The target is an RCK N-terminal domain-containing protein from Campylobacterales.

Target sequence: MLLFGHPYIPSVPFYHIDSIEALRHTPPNSVVALFFTPENLDIIEHLRQNGVRFALHIETATDAVVAENLGASYLIVIPKYAVSVQKVAEHYLFDAKVLGYIENVNHLDELVDMRLDGAVFSDAIIKINS

Starting minibinder sequence: SMMEVIEEIVRLAEKAVEQYRAGRPDPEVIRELREAVNRLQREYSFELTGLMDLLEIYYIAYRLVGFIRLEVSEAVRLLRRMKELVRRLQQ

Predicted structure:
């Protein structure tokens, strides 16, 4: 199980972006994070074309299929939707890893029972100011 | 503030769903709802990542923008869920 932001395990943060300009302020080889929305499709295409690894906040298994085809490395999903997304990712052998969103380390056991690829804690996501 | 935008989204969603139930959806209300949801994402996208309830509110609101493709009962259920989550944030 992958863990991002767990206090005992070193991990790199995800850098939240809202624009292509914000990307210039991220460290080299870092993973960026953004919402999977129509308004962000130009940013996602830019990331894909330039080989930047990215995580997408998604809701549904349908969104997960599209996000995989767009080249996302990680799919961030709240626990309510996580099991259905993980099932689709396993069935179609996604390259992307499904990460359950979590606010509190005390709830990690719930995500383990869901058999997700990993978890991302809210404090692992860092704001980039443009 | 983010909460002011969320409250506007709830008000517009209530209006849109009621018009949909009446069989008379108003494209202008739908457009206003879409603009408010886009504003929430554009201005507060990082803040939305801070709480699970905020993320769920955003996802429900986004789905309600496209509600004409939903069953009426599903739209009503989503609206109820969103209002419950907003109430929890205000406690």
């Amino acid at each position: 199980m992958l863990l991002f932001g767990h206090p005992y395990i070193p991990s790199v943060p995800f850098y939240h972006i809202d624009s292509i300009e914000a990307l210039r302020h991220t460290p080299p080889n870092s993973v960026v994070a953004l919402f999977f929305t129509p308004e962000n499709l130009d940013i996602i295409e830019h990331l894909r074309q330039n080989g930047v690894r990215f995580a997408l906040h998604i809701e549904t298994a349908t969104d997960a299929v599209v996000a995989e085809n767009l080249g996302a490395s990680y799919l961030i999903v709240i626990p309510k939707y996580a099991v259905s997304v993980q099932k689709v990712a396993e069935h179609y052998l996604f390259d992307a890893k499904v990460l359950g969103y979590i606010e509190n380390v005390n709830h990690l056991d719930e995500l383990v029972d869901m058999r997700l690829d990993g978890a991302v804690f809210s404090d692992a996501i860092i704001k980039i100011n443009s | 503030s983010m909460m002011e935008v969320i409250e506007e989204i709830v008000r517009l969603a209530e209006k849109a769903v009621e018009q949909y139930r009446a069989g008379r959806p108003d494209p202008e209300v739908i457009r206003e709802l879409r603009e408010a949801v886009n504003r929430l994402q554009r201005e507060y996208s990082f803040e939305l990542t801070g709480l699970m309830d905020l993320l769920e509110i955003y996802y429900i609101a986004y789905r309600l923008v496209g509600f004409i493709r939903l069953e009426v009962s599903e739209a009503v259920r989503l609206l109820r869920r969103m209002k419950e989550l907003v109430r929890r944030l205000q406690q």

The structures and outcomes here are all computed predictions, and no binding has been measured.

The first mutant carries F46I in the binder's second helix, and the modeled complex suggests that it greatly loosens binding relative to the starting baseline. F46 lies against the target's H16, I125, I126 and K127, all on strands. With isoleucine there, the binder has no reliable placement. A flat aromatic ring can span several neighboring side chains, and the smaller, branched isoleucine probably cannot cover the same surface. F46 stays.

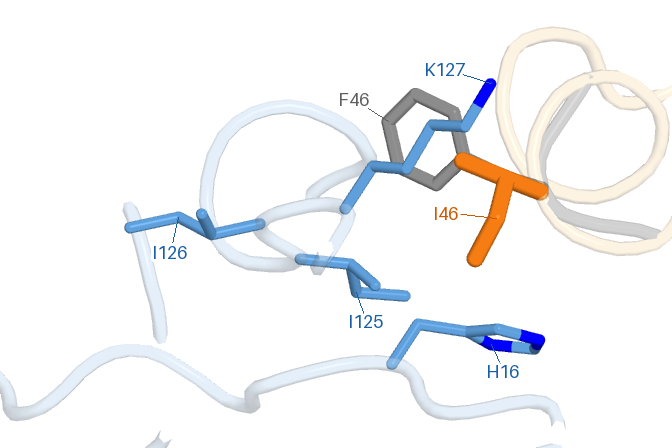
F46I beside target H16, I125, I126 and K127, with the old side chain in gray, the new one in orange and target residues in blue. Here and below, any dashes link polar atoms that lie close in one sampled model; the text counts only contacts that most of the models share.

When it comes to G50K with M52E, predicted binding gets much better. At the end of helix 2, K50 keeps glycine's backbone hydrogen bond to target Y101 and adds hydrogen bonds to the target backbone at S122 and I125. In helix 3, E52 retains methionine's packing against target I78, P79 and Y101 and its backbone bond to E103, and now also presses against E103 despite their like charges. Elsewhere, binder F46 gains a backbone bond to target H16, and binder T49 and L51 meet target I125 and E103 respectively, while binder E47 loses its salt bridge to target K127. The lysine's reach is a plausible source of the gain, but this mutant does not separate the two changes. Both enter the baseline.

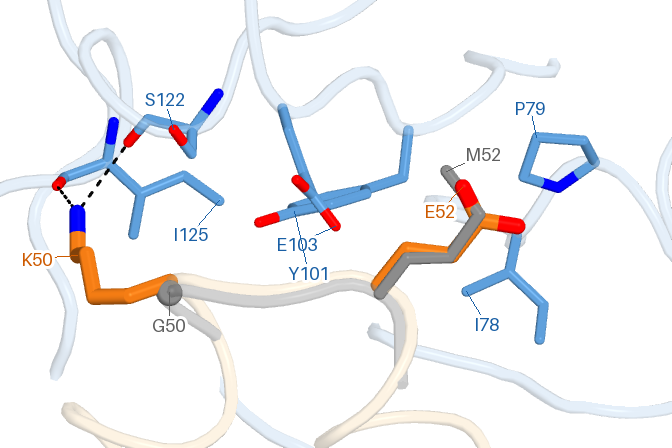
G50K and M52E with target I78, P79, Y101, E103, S122 and I125.

Y59R against the baseline gives the baseline a large predicted advantage. The binder's Y59, in helix 3, rests on the target loop residues I58 and E59 and hydrogen-bonds to the backbone of I58. Arginine might seem a natural partner for that glutamate, yet the mutant yields no dependable complex. The site appears to need the combination of a rigid ring and a well-placed hydroxyl, so the tyrosine remains.

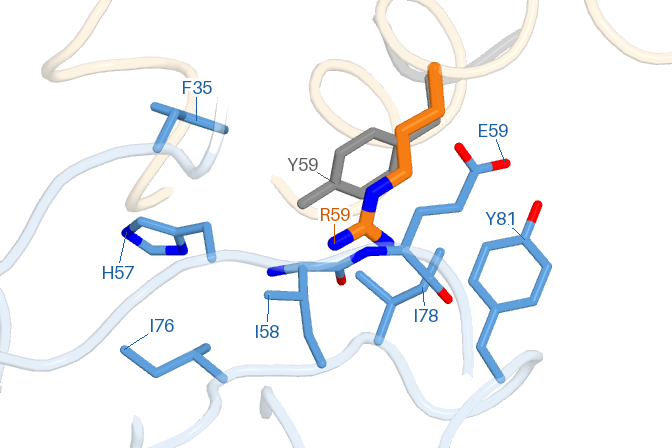
Y59R laid onto the baseline pose, among target F35, H57, I58, E59, I76, I78 and Y81.

It seems from the prediction that the K50Y mutant binds far less strongly than the baseline. The binder's K50 reaches the target backbone at S122 and I125 while its own backbone bonds to target Y101. With tyrosine, the binding mode becomes uncertain. A bulky, stiff ring probably cannot follow the path of a slender lysine where helix 2 ends, and the change is dropped.

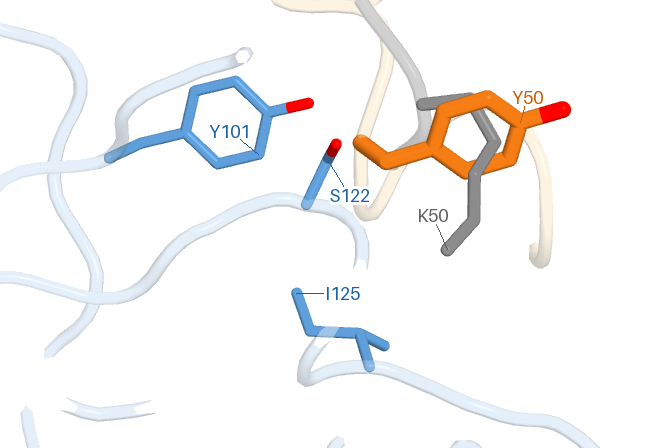
K50Y superimposed on the baseline pose, near target Y101, S122 and I125.

Modeling suggests that T49I sharply weakens binding compared with the baseline. T49, in binder helix 2, nestles among target F35, H57 and I125 and makes a backbone hydrogen bond to target Y101. Isoleucine keeps the branched shape but is larger and has no hydroxyl, and the mutant cannot be placed with confidence. The likely reading is a snug site where fit matters more than added hydrophobicity. T49 is kept.

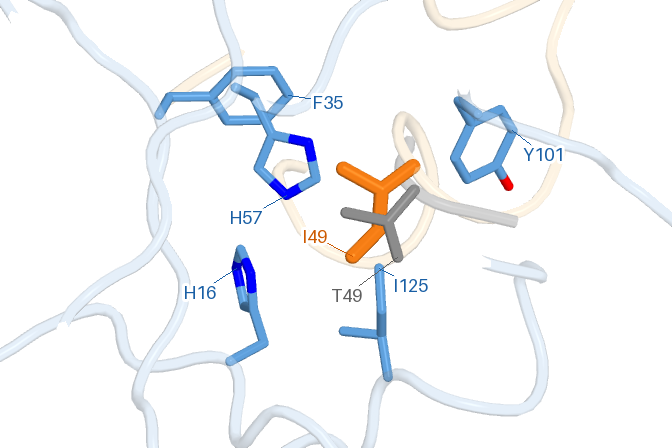
T49I surrounded by target H16, F35, H57, Y101 and I125.

As for Q41K with Y59Q, computed binding gets much worse. The binder's Q41, in helix 2, only grazes target F35 and N40, whereas its Y59 provides both packing and a hydrogen bond at target I58. No trustworthy arrangement emerges for the pair. Loss of the tyrosine is the likelier cause, given the result for Y59R, although Q41K may contribute. Neither change is retained.

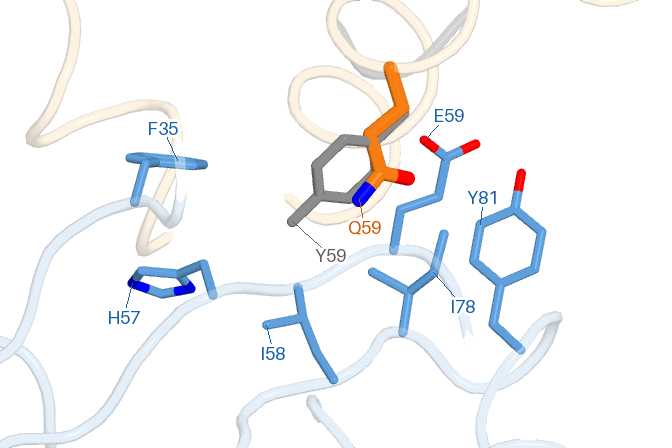
Y59Q laid onto the baseline pose, with target F35, H57, I58, E59, I78 and Y81.

Setting K50R with L51N against the baseline, the predicted advantage goes to the baseline by a wide margin. The binder's R50 keeps the bonds to the target backbone at S122 and I125, lies against S122 and adds a salt bridge to target D123. N51, in the loop between binder helices 2 and 3, keeps a backbone bond to target Y101 and trades leucine's packing against target E103 for a hydrogen bond. Binder N38 also gains a hydrogen bond to target E39, and binder R63 settles against target E59.

On the other side of the ledger, the backbone bonds from binder position 50 to target Y101 and from binder F46 to target H16 disappear. They may be worth more than the new polar contacts, which must compete with water, but the contacts do not fully explain so large a drop. The baseline stands.

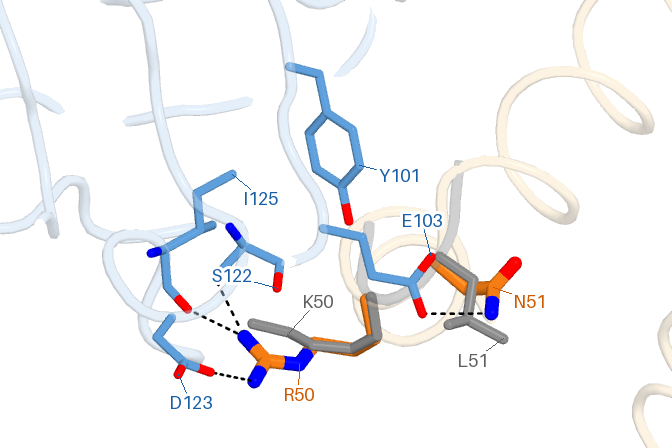
K50R and L51N with target Y101, E103, S122, D123 and I125.

The mutant combining K50Y and Y58I appears, as modeled, to bind much more weakly than the baseline. It replaces both the lysine that reaches target S122 and I125 and the helix 3 tyrosine that leans on target F35, and it finds no convincing position on the target. K50Y alone already has that effect, so little can be learned about Y58I. Both are set aside.

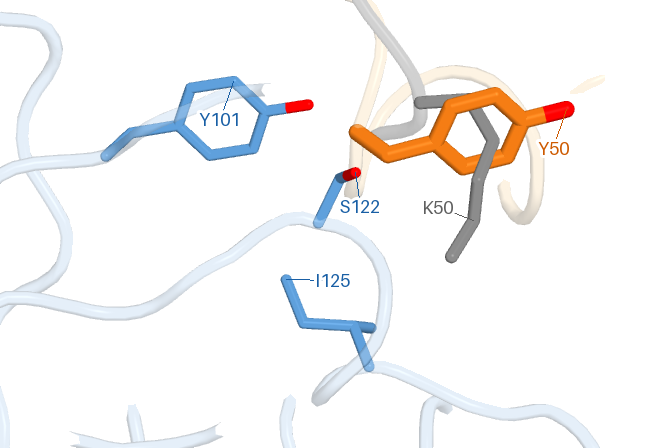
K50Y from the double mutant, overlaid on the baseline pose near target Y101, S122 and I125.

The computed result suggests that D53M greatly loosens binding relative to the baseline. D53 sits early in binder helix 3 and makes only glancing contact with target E103, yet methionine leaves the complex poorly defined. The contacts do not explain this. Aspartate often stabilizes the first turn of a helix, so it may be supporting the binder's own shape. D53 stays.

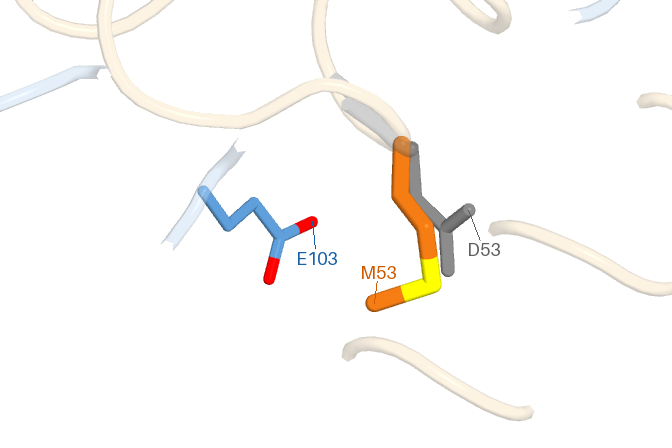
D53M laid onto the baseline pose, next to target E103.

With Q41D and K50S together, predicted binding stays about where it was. Binder position 41 remains marginal, with aspartate just brushing target F35. S50 keeps the backbone bond to target Y101 but lacks lysine's bonds to target S122 and I125. Meanwhile, binder Y62 gains packing against target T37 and P38 and a hydrogen bond to target E39. Those gains may offset the loss, or the lysine's extra bonds may matter less than the backbone bond that both residues share. With no clear improvement, the baseline keeps Q41 and K50.

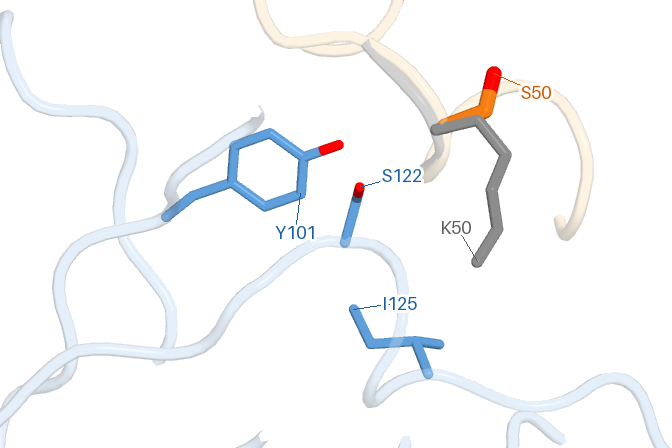
K50S beside target Y101, S122 and I125.

F46M with L51Q versus the baseline comes out heavily in the baseline's favor for predicted binding. The binder gives up the ring that covers target H16 and I125 through K127, along with the loop leucine that touches target E103, and its placement becomes unreliable. Methionine is hydrophobic but flexible, and it probably substitutes poorly for a flat ring. That would agree with F46I, though L51Q could share the blame. Neither goes forward.

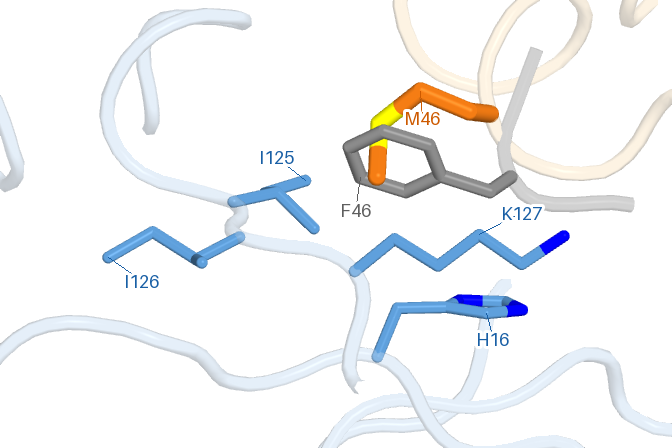
F46M with target H16, I125, I126 and K127.

It seems that the mutant with E52K and L55F binds far less strongly in the model than the baseline does. Both positions are in binder helix 3, where E52 lies over target I78, P79, Y101 and E103, and L55 fits among target F35, I78 and Y101. Lysine should in principle suit the nearby target E103, but no well-defined complex results. Phenylalanine may overfill the leucine's space, although the two effects cannot be told apart. The pair is discarded.

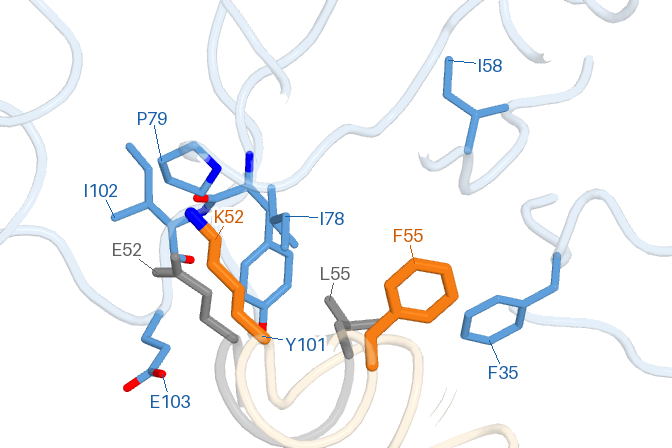
E52K and L55F overlaid on the baseline pose, among target F35, I58, I78, P79, Y101, I102 and E103.

The modeled complex suggests that N38L tightens binding relative to the baseline. N38, in binder helix 2, hardly reaches the target's helical residue E39, while leucine makes real packing contact with it. One turn along, binder Q41 gains a hydrogen bond to target T37. Glutamate has a nonpolar stem beneath its charged tip, and leucine probably makes use of it. Leucine also favors a helix more than asparagine does, which may steady this edge of the interface. N38L joins the baseline.

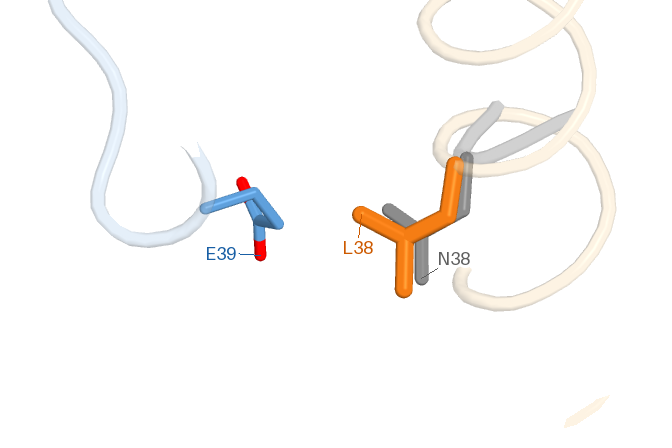
N38L next to target E39.

When it comes to E52M with R63K, binding is predicted to get better. Restoring methionine at binder position 52 preserves the packing against target I78, P79, Y101 and E103 and the backbone bond to E103, while removing a negative charge from beside that glutamate. Further along helix 3, R63 only skims target E59 and Y81, whereas K63 lies against E59 and forms a salt bridge with it. Some contacts lapse: binder Q41 loses its hydrogen bond to target T37, and binder L51 and Y59 no longer pack against target E103 and I78 respectively. Better charge matching plausibly outweighs these losses, though neither change can be credited alone. Both are carried into the baseline.

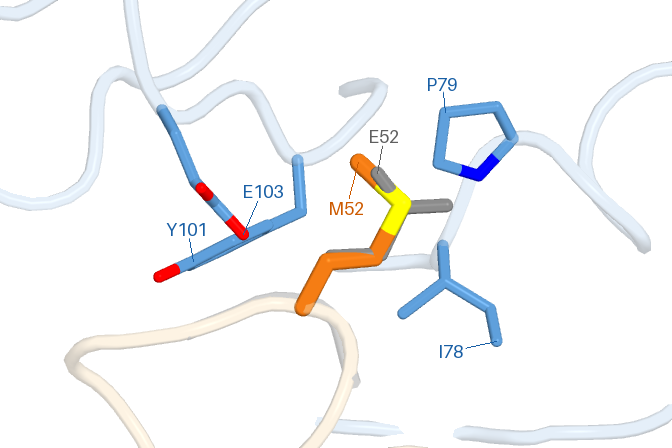
E52M with target I78, P79, Y101 and E103.

S45N against the baseline leaves the baseline far ahead in predicted binding. S45, in binder helix 2, hydrogen-bonds to target H16 and sits against target F35. Asparagine holds no consistent contact, and the binder shifts on the target. Binder F46 loses its backbone bond to target H16, and binder T49 and Y59 lose their packing against target I125 and I58 respectively. Serine's small size probably lets the helix approach closely, so that even a modestly larger polar residue disturbs both contact helices. S45 is retained.

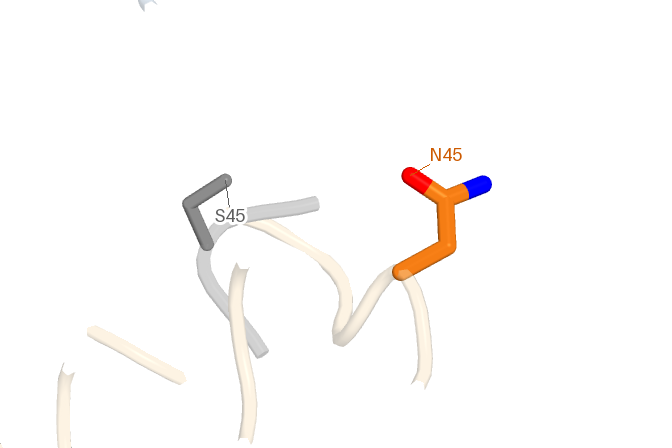
S45N with the baseline binder laid onto the mutant's pose, where no target residue is close enough to be drawn.

The E56D mutant seems, by prediction, to bind less strongly than the baseline. In binder helix 3, either acid touches target I78 and forms a salt bridge with target K80. Aspartate adds a hydrogen bond to target Y81, and binder Q41 regains its bond to target T37, but binder K63 loses its packing against target E59. The contacts alone do not clearly account for the decline. Aspartate's shorter reach and weaker preference for the body of a helix may be responsible, and E56 stays.

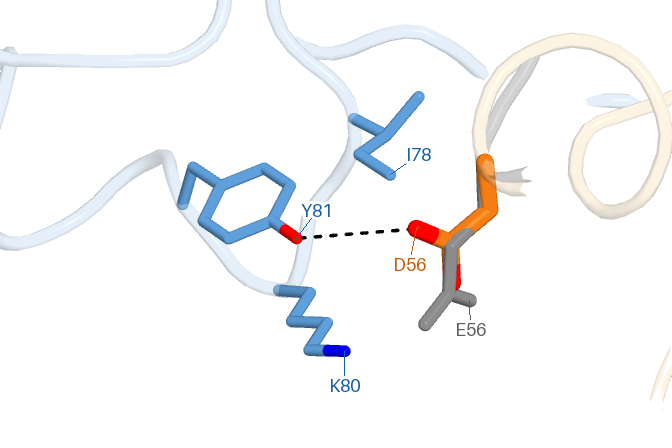
E56D beside target I78, K80 and Y81.

Modeling suggests that M52W with K63D loosens binding severely compared with the baseline. Tryptophan puts a large, rigid ring where the binder's methionine conforms to target I78, P79, Y101 and E103. Aspartate replaces the lysine paired with target E59, bringing a like charge in its place. The binder no longer settles into a credible position, which could reflect crowding, repulsion or both. Neither change is adopted.

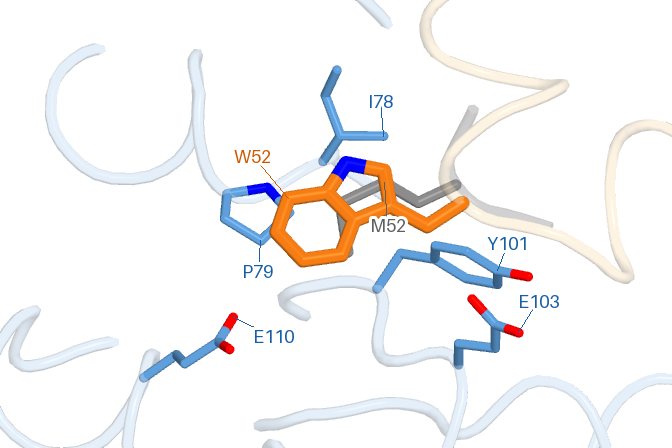
M52W with target I78, P79, Y101, E103 and E110.

The best design overall is the baseline reached with E52M and R63K. It differs from the start by N38L, G50K and R63K, since position 52 has returned to methionine. Its interface is modeled with confidence, and its predicted binding is far better than that of the starting design.

Final sequence: SMMEVIEEIVRLAEKAVEQYRAGRPDPEVIRELREAVLRLQREYSFELTKLMDLLEIYYIAYKLVGFIRLEVSEAVRLLRRMKELVRRLQQ

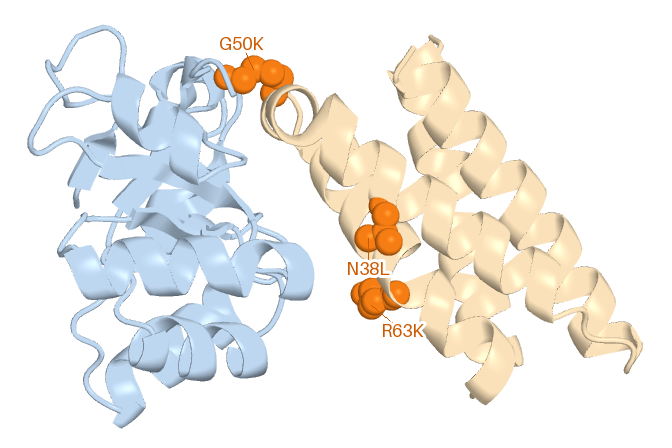
The whole final complex, with the target in pale blue, the binder in pale orange and the side chains that differ from the start as orange spheres.

The predictions favor a binder whose second and third helices fit closely over the target's H16, F35, I78, Y101 and I125. On the binder, that means a small serine at 45, an aromatic phenylalanine at 46, a compact threonine at 49 and a tyrosine at 59 that both packs and hydrogen-bonds. Binder L51, L55 and Y58 are also worth keeping, though their replacements appear only in paired changes. The binder backbone from 49 to 52 bonds to target Y101 and E103, and the shape of this turn appears important. Lysine suits position 50, serine is tolerated there alongside Q41D, and the nearby D53 is favored despite its scant contact.

Around that center, the predictions prefer leucine at binder position 38 against target E39, a flexible, uncharged methionine at 52, glutamate at 56 facing target K80, and lysine at 63 facing target E59, with the evidence for 52 and 63 coming from paired changes. They disfavor replacing the rings at binder positions 46 and 59, enlarging 45 or 49, placing tyrosine at 50 and shortening the acid at 56. Paired changes also caution against arginine at 50, bulky aromatics at 52 or 55 and an acid at 63. Extra hydrogen bonds or salt bridges do not by themselves signal better predicted binding, particularly when the existing backbone bonds are lost in exchange.